# Minibinder edits against a nuclear transport factor 2 family protein from Actinomycetota

Target sequence: MSTRETVDRFLDALGRLEEHEEVDPLVELFADDVRVDTATATDALRGSDGARKLWQEDRELFRSVSSEFRNQVVEGDVAILEWQRTAEGQDGGDLSHPGVTVLEVDGDRIARFAVYFDAARLHVRKPG

Starting binder sequence: MSEEERRERYRERLEFLYRQLDSDKDLMEYLAKHLDPKNPAMKAIRERVIRSYKETEEAIKEIEEALR

Folding the sequences together gives this model.
């Protein structure tokens, strides 16, 4: 399976998480020992259980969320995906912000997942 | 909101913005190492990251001034 095919499966699985809150298809694309890096965490999450926690917690912040993927670059085993996310928070506030996802692919699995986003447009406080 | 609460919220935001600068720098370095700079999609992504970095710097300066 090519890196492009893995990227396409990732995009489809992300859409299912966003539209239907189905997390398992996305987790299944990740290596058991995947490294997960986020812009907001002080510690990297590791393993497929860490990846599951990341996406479940992120999805739970929003009543609705949709990601539009724009520029995509695939070179070798690396993919870089630029997106715009629009969402409605649990409190009813709307947000829209860009971001970038890096995928490093090993065979049919994602070995590294990193998320970078433009925080200048966000109020990034956790709900109490 | 008390002045102490206002300053605490500013400090929390400042901490986040400094992490954002580190994140943007890391991404810029990653792009420089791994991708063809002539690719139009790569160019677009790099320009967005540079803009994010500059906007984050401006936000930091504003908050630091407000805390003085």

All structures and binding changes described here were predicted by computation, and none was observed experimentally.

## Helix 1 and the target's loops and strands

The first step, Q20→G, was a predicted improvement on the starting design. In the binder's first helix, Q20 had hydrogen-bonded to the backbone of target loop residues F117 and A119, whereas glycine only grazed A119. However, binder R13 gained hydrogen bonds to the backbone of target A119 and A120, and binder L17 settled against A119. Removing the side chain may have let the helix sit better along this loop. The variant became the baseline, meaning the best design so far, on which further edits were made.

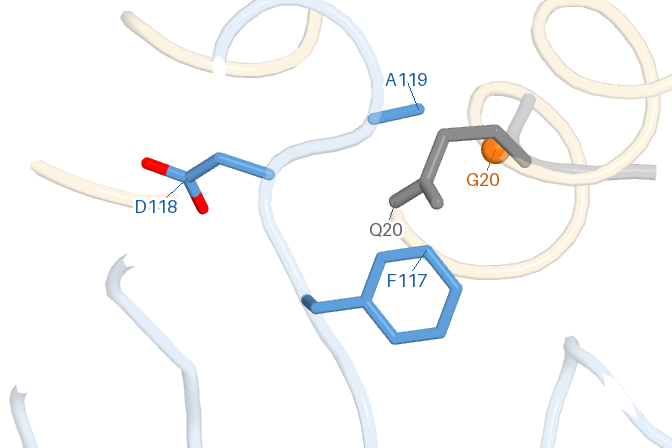
Q20→G beside target F117, D118 and A119, with the old side chain gray, the new one orange and target residues blue. Throughout, dashed lines are the polar contacts of just the one model drawn; the text follows the consensus of the predictions, so the two can differ.

With R13→V/Y30→D/I45→L, the modelled interface was far worse than the baseline's. Valine lost R13's hydrogen bonds to the target loop. The Y30 ring had covered target V78, I80 and V102 and hydrogen-bonded to E104. Aspartate found a salt bridge to target R112 and a hydrogen bond to Y116, but left V78 and I80 and put negative charge near E104. In helix 2, leucine kept target E82 but lost N71 and I80. Any of these losses could have mattered, and the edits were dropped.

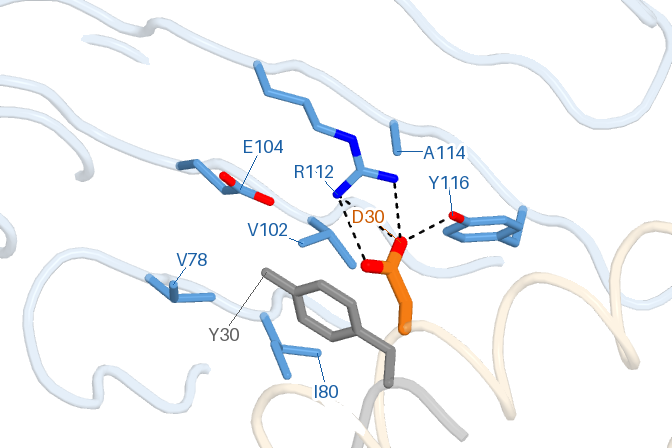
Y30→D among target V78, I80, V102, E104, R112 and Y116.

The L17→V/R19→Y/L27→R/L35→Y variant was predicted to perform far worse than the baseline and was discarded. It could not be placed reliably on the target, so its contacts were unknown. Binder L17 had rested on target A119, L27 on V100 and Y116, and L35 on V73, E75 and I80, while R19 had been peripheral. Burying arginine's charge in L27's hydrophobic site was a plausible cause, though it was not tested alone.

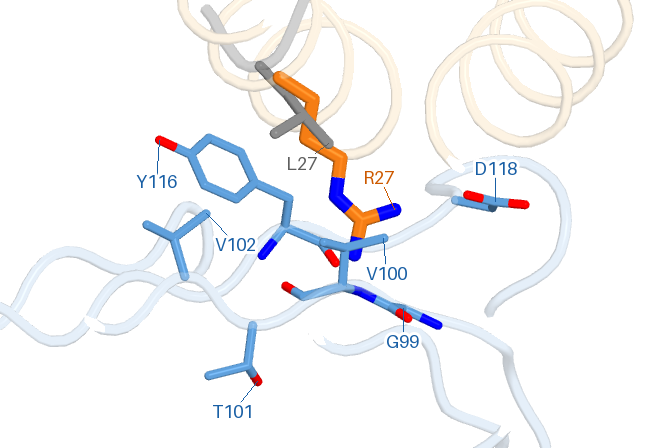
L27→R, laid onto the earlier design's pose, near target V100, V102 and Y116.

## Helix 2 and the binder's connecting loop

The binder bearing S23→G/D24→N/S52→F was expected to stick better than the baseline. In helix 2, serine 52 had hydrogen-bonded to target D118, while phenylalanine spread across P98, G99, F117 and D118. In helix 1, asparagine removed a negative charge near that same D118, and position 23 remained marginal. Binder I45 also reached target V100. Broader packing and less repulsion may both have helped, and all three edits entered the baseline.

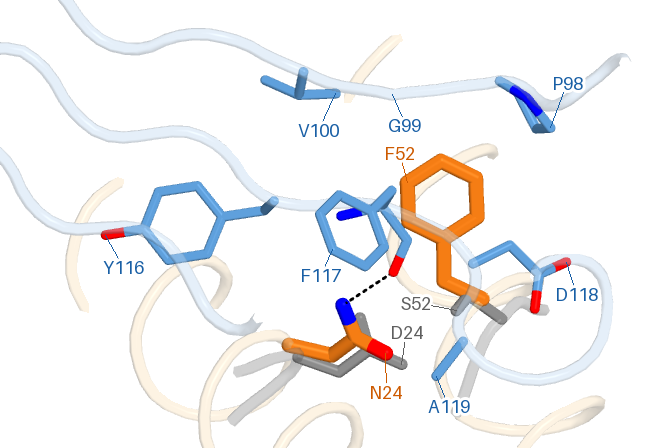
S52→F and D24→N around target P98, G99, F117 and D118.

L35→M/D36→N/F52→A brought essentially no predicted change and was not kept. In the connecting loop, methionine added target V78 to leucine's contacts, and asparagine preserved a backbone hydrogen bond to target E75 without the like charge. Alanine 52 retained only target D118. Either the loop gains offset the missing ring, or the ring mattered less than its contacts suggested.

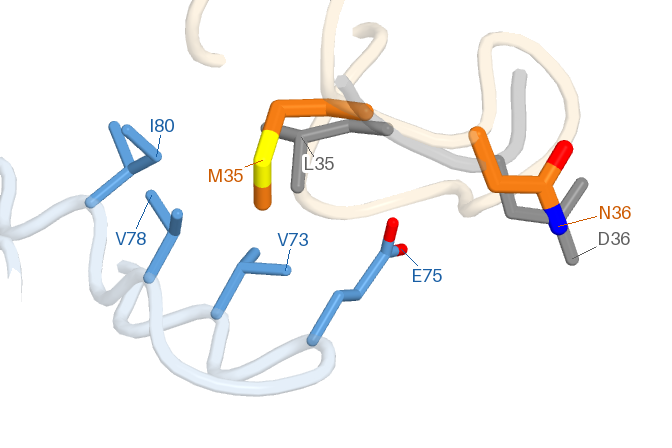
L35→M and D36→N beside target V73, E75, V78 and I80.

For F16→E/N39→V/F52→N, the computed interface was far worse, so the baseline stood. Binder F16 had nestled among target T40, A119, L122 and V124, but glutamate only brushed A119 and H123. Valine 39 lost a faint contact with target V73, and asparagine 52 kept only D118. Since alanine at 52 had given up the same contacts without an overall cost, suspicion fell more on replacing the aromatic ring at 16 with a charge.

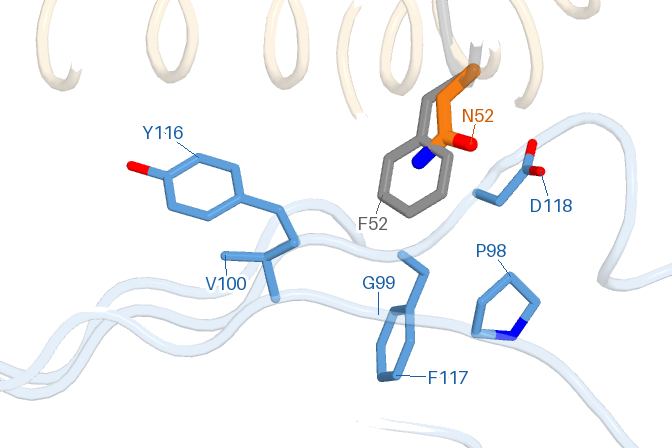
F52→N near target P98, G99, F117 and D118.

## The target's strand surface and its edges

The L27→F variant performed worse than the baseline in the prediction and was set aside. Phenylalanine kept leucine's contacts with target V100 and Y116 and added V102, so the contacts did not explain the decline. The rigid ring may have fitted this site less comfortably than leucine, despite touching more of it.

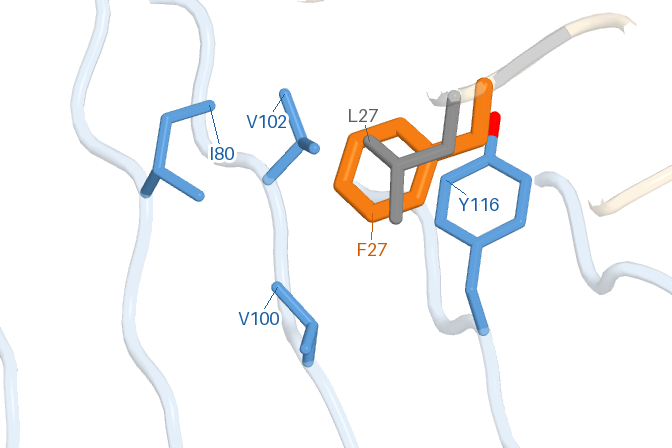
L27→F against target I80, V100, V102 and Y116.

A binder carrying E12→N/L17→W/L35→F was also expected to stick less well, and it was dropped. Position 12 lost a glancing contact with target K126, tryptophan 17 added A120 to A119, and phenylalanine 35 added V78. Meanwhile, binder R13 lost its hydrogen bonds to the backbone of target A119, A120 and L122. The bulky tryptophan, about a helical turn from R13, may have disturbed the fit along that loop.

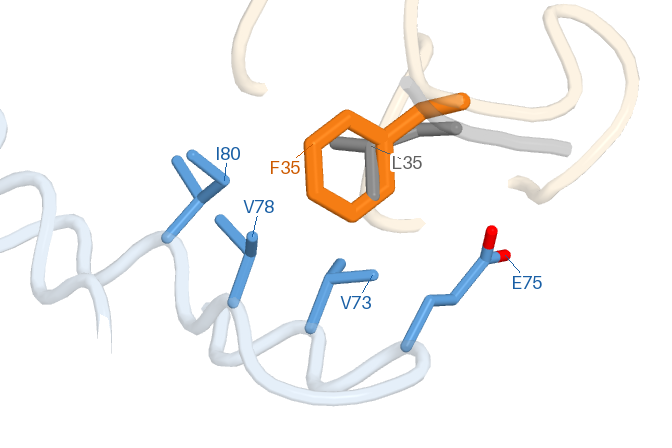
L35→F beside target V73, E75, V78 and I80.

L35→M/R48→H/F52→A/E55→H amounted to no real predicted change from the baseline, which stayed. In helix 2, histidine 48 traded arginine's salt bridge with target E82 for a hydrogen bond, escaped the like charge of target R70, and packed against P98, G99 and V100. Histidine 55 gave up a salt bridge with target R121 but replaced repulsion from D118 with a hydrogen bond. Alanine 52 again shed the ring's reach, and methionine 35 matched leucine's contacts. The gains and losses may have cancelled.

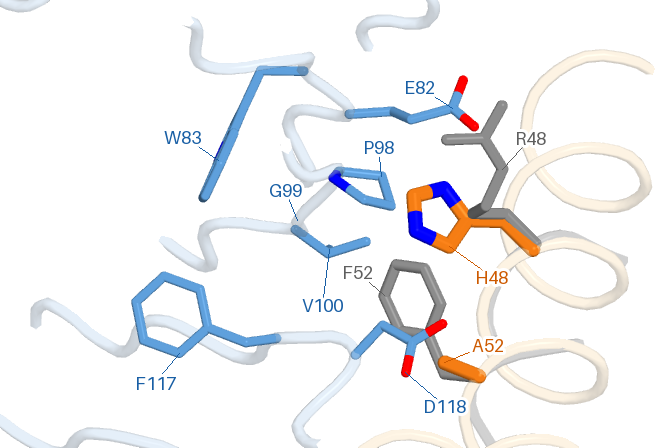
R48→H and F52→A near target E82, P98, G99, F117 and D118.

With L35→F alone, the modelled interface was about equal to the baseline's, and the edit was not adopted. The ring added target V78 to V73, E75 and I80, while binder Y30 stopped packing against target E104. This patch evidently tolerated a larger hydrophobic residue, which pointed to the other edits as the likelier problem in E12→N/L17→W/L35→F.

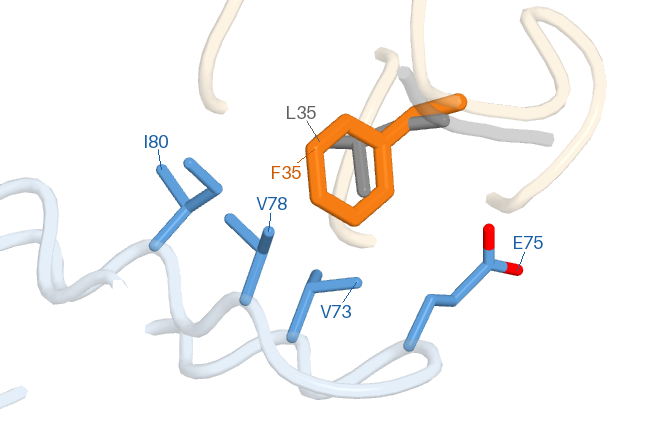
L35→F on the patch formed by target V73, E75, V78 and I80.

## Both helices, from target E82 to the C-terminal loop

The R13→I/R48→D/V49→I/F52→H variant was predicted to perform far worse and was discarded. Isoleucine 13 could not reproduce arginine's hydrogen bonds, and aspartate 48 turned the salt bridge with target E82 into a pairing of like charges. Isoleucine 49 reached target F117, the only partner histidine 52 retained. The whole binder shifted, pulling its F16 and L17 off target A119. Repulsion at E82 was a reasonable suspect, although the shift made blame hard to assign.

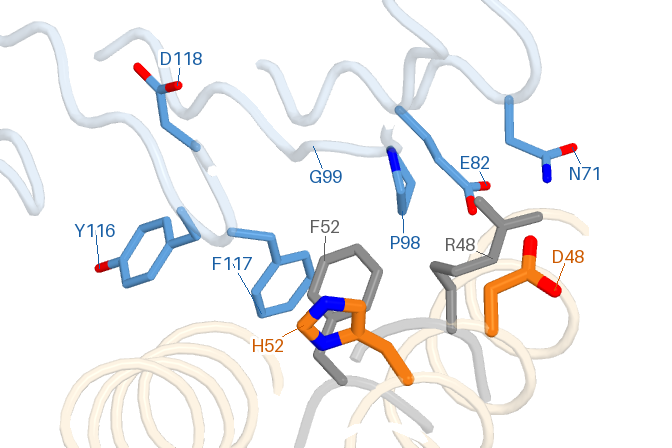
F52→H and R48→D near target E82, P98, F117 and D118.

The binder bearing F16→Y/L35→F/M42→I/R48→L was predicted to stick better than the baseline. Tyrosine 16 stayed on target T40 and A119 and gained a hydrogen bond to the L122 backbone, which its hydroxyl could supply. Phenylalanine 35 extended to target V78 and A79, and isoleucine 42 rested on V73, which methionine had only skimmed. Leucine 48 packed against target E82 and P98, giving up both the salt bridge and the repulsion from R70. Because L35→F had been neutral alone, the gain probably needed at least one of the other edits. All four were carried forward.

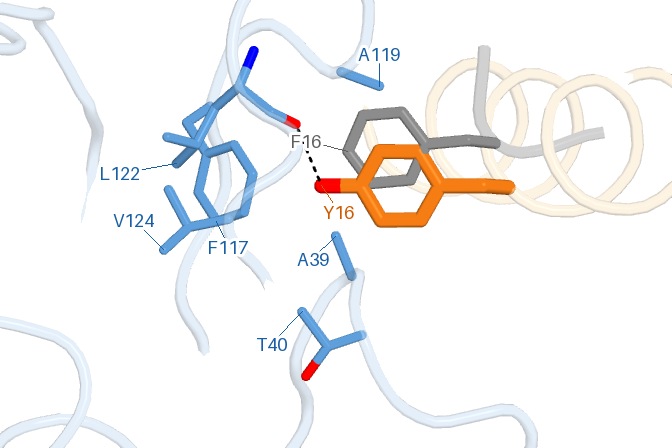
F16→Y among target T40, A119, L122 and V124.

## The rim, the target's tail and V73

R19→Q/N24→D/A41→E/A59→E left predicted binding about where it was, and the baseline was retained. Binder positions 19 and 24 touched the target only lightly before and after. Glutamate 41 added target V73 to N71, while glutamate 59 loosened alanine's contact with A120. These rim positions seemed tolerant, and the return of aspartate at 24 cast doubt on how much removing that charge had helped earlier.

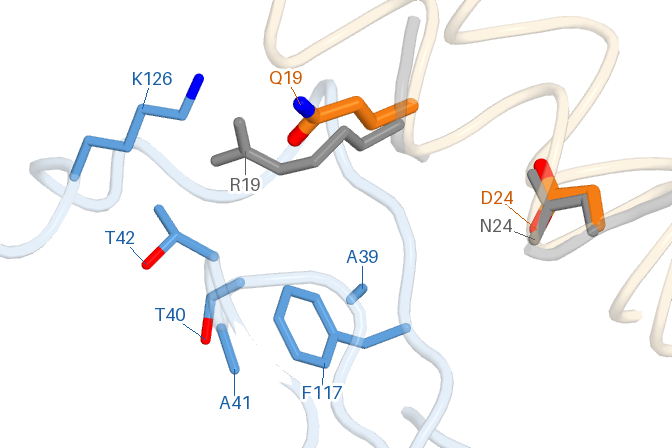
R19→Q and N24→D near target A39, T40, T42 and F117.

For R13→Y, the computed interface was about as good as the baseline's, and arginine stayed. Tyrosine gave up the hydrogen bonds to the backbone of target A119 and A120 and lay instead along R125, K126 and P127 in the target's tail. Binder Y10 also reached P127, and Y16 gained a hydrogen bond to the A119 backbone. Arginine's bonds thus appeared replaceable when other contacts compensated.

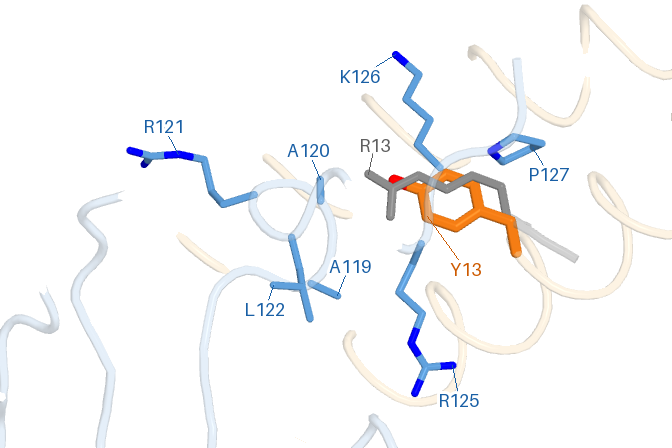
R13→Y near target A119, A120, R125, K126 and P127.

The I42→W variant performed worse than the baseline in the model and was not kept. Despite its size, tryptophan made only slight contact with target V73, where isoleucine had packed. Binder H34 lost target V78 and F35 lost A79, although Y30 gained V78 and I80. The large ring may have unsettled the packing around the connecting loop.

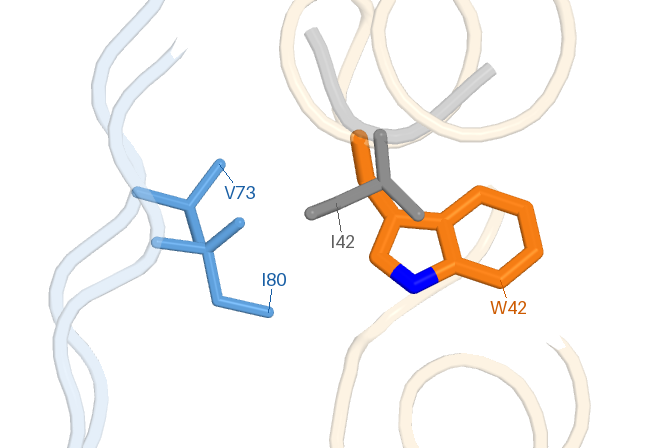
I42→W beside target V73 and I80.

The binder with R13→Y/K54→N/T56→I was expected to stick about as well as the baseline, which remained in place. Tyrosine 13 again exchanged hydrogen bonds to the loop for packing along the target's tail. Position 54 had no lasting target contact in either form. Isoleucine 56 packed on target D118 and A119, which threonine had only grazed, without an evident benefit.

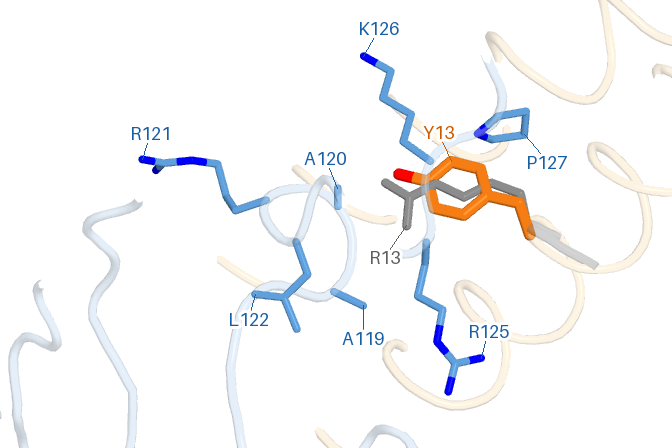
R13→Y alongside target A119, A120 and the R125–P127 stretch.

## The resulting interface

The best design carried F16→Y/Q20→G/S23→G/D24→N/L35→F/M42→I/R48→L/S52→F. Its predicted binding was far better than that of the starting design, and its interface was modelled with confidence.

Final binder sequence: MSEEERRERYRERLEYLYRGLDGNKDLMEYLAKHFDPKNPAIKAIRELVIRFYKETEEAIKEIEEALR

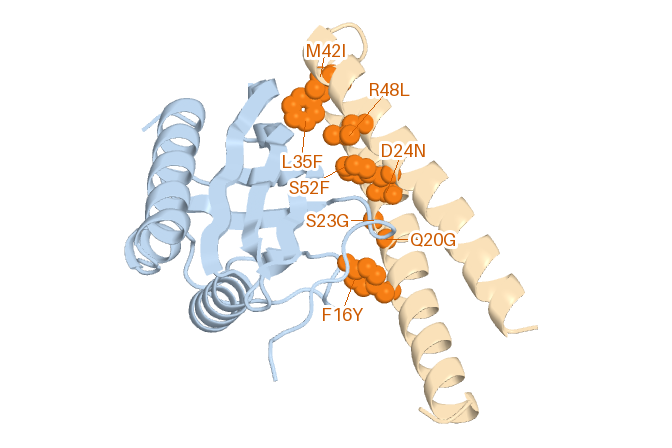
The whole final complex, with the target pale blue, the binder pale orange and side chains that differ from the start as orange spheres.

Along the target's C-terminal loop, the predictions favored glycine over glutamine at binder position 20, an aromatic residue at 16, leucine at 17, and a long or aromatic side chain at 13, either arginine for the loop backbone or tyrosine for the tail.

Across the target's strands, they favored well-fitted hydrophobic residues on the binder: L27 on target V100 and Y116, Y30 on V102 and E104, leucine or phenylalanine at 35 on the V73–I80 patch, I42 on V73, and I45 on N71, I80, E82 and V100. Binder L48 and F52 covered the area around target P98, though neither was shown to be essential.

The predictions argued against extra bulk at binder positions 27 and 42, where single aromatic edits did worse. Less certainly, since these came with other edits, they disfavored tryptophan at 17, valine or isoleucine at 13, charge at the hydrophobic positions 16 and 27, and acidic residues at 30 and 48, facing target E104 and E82.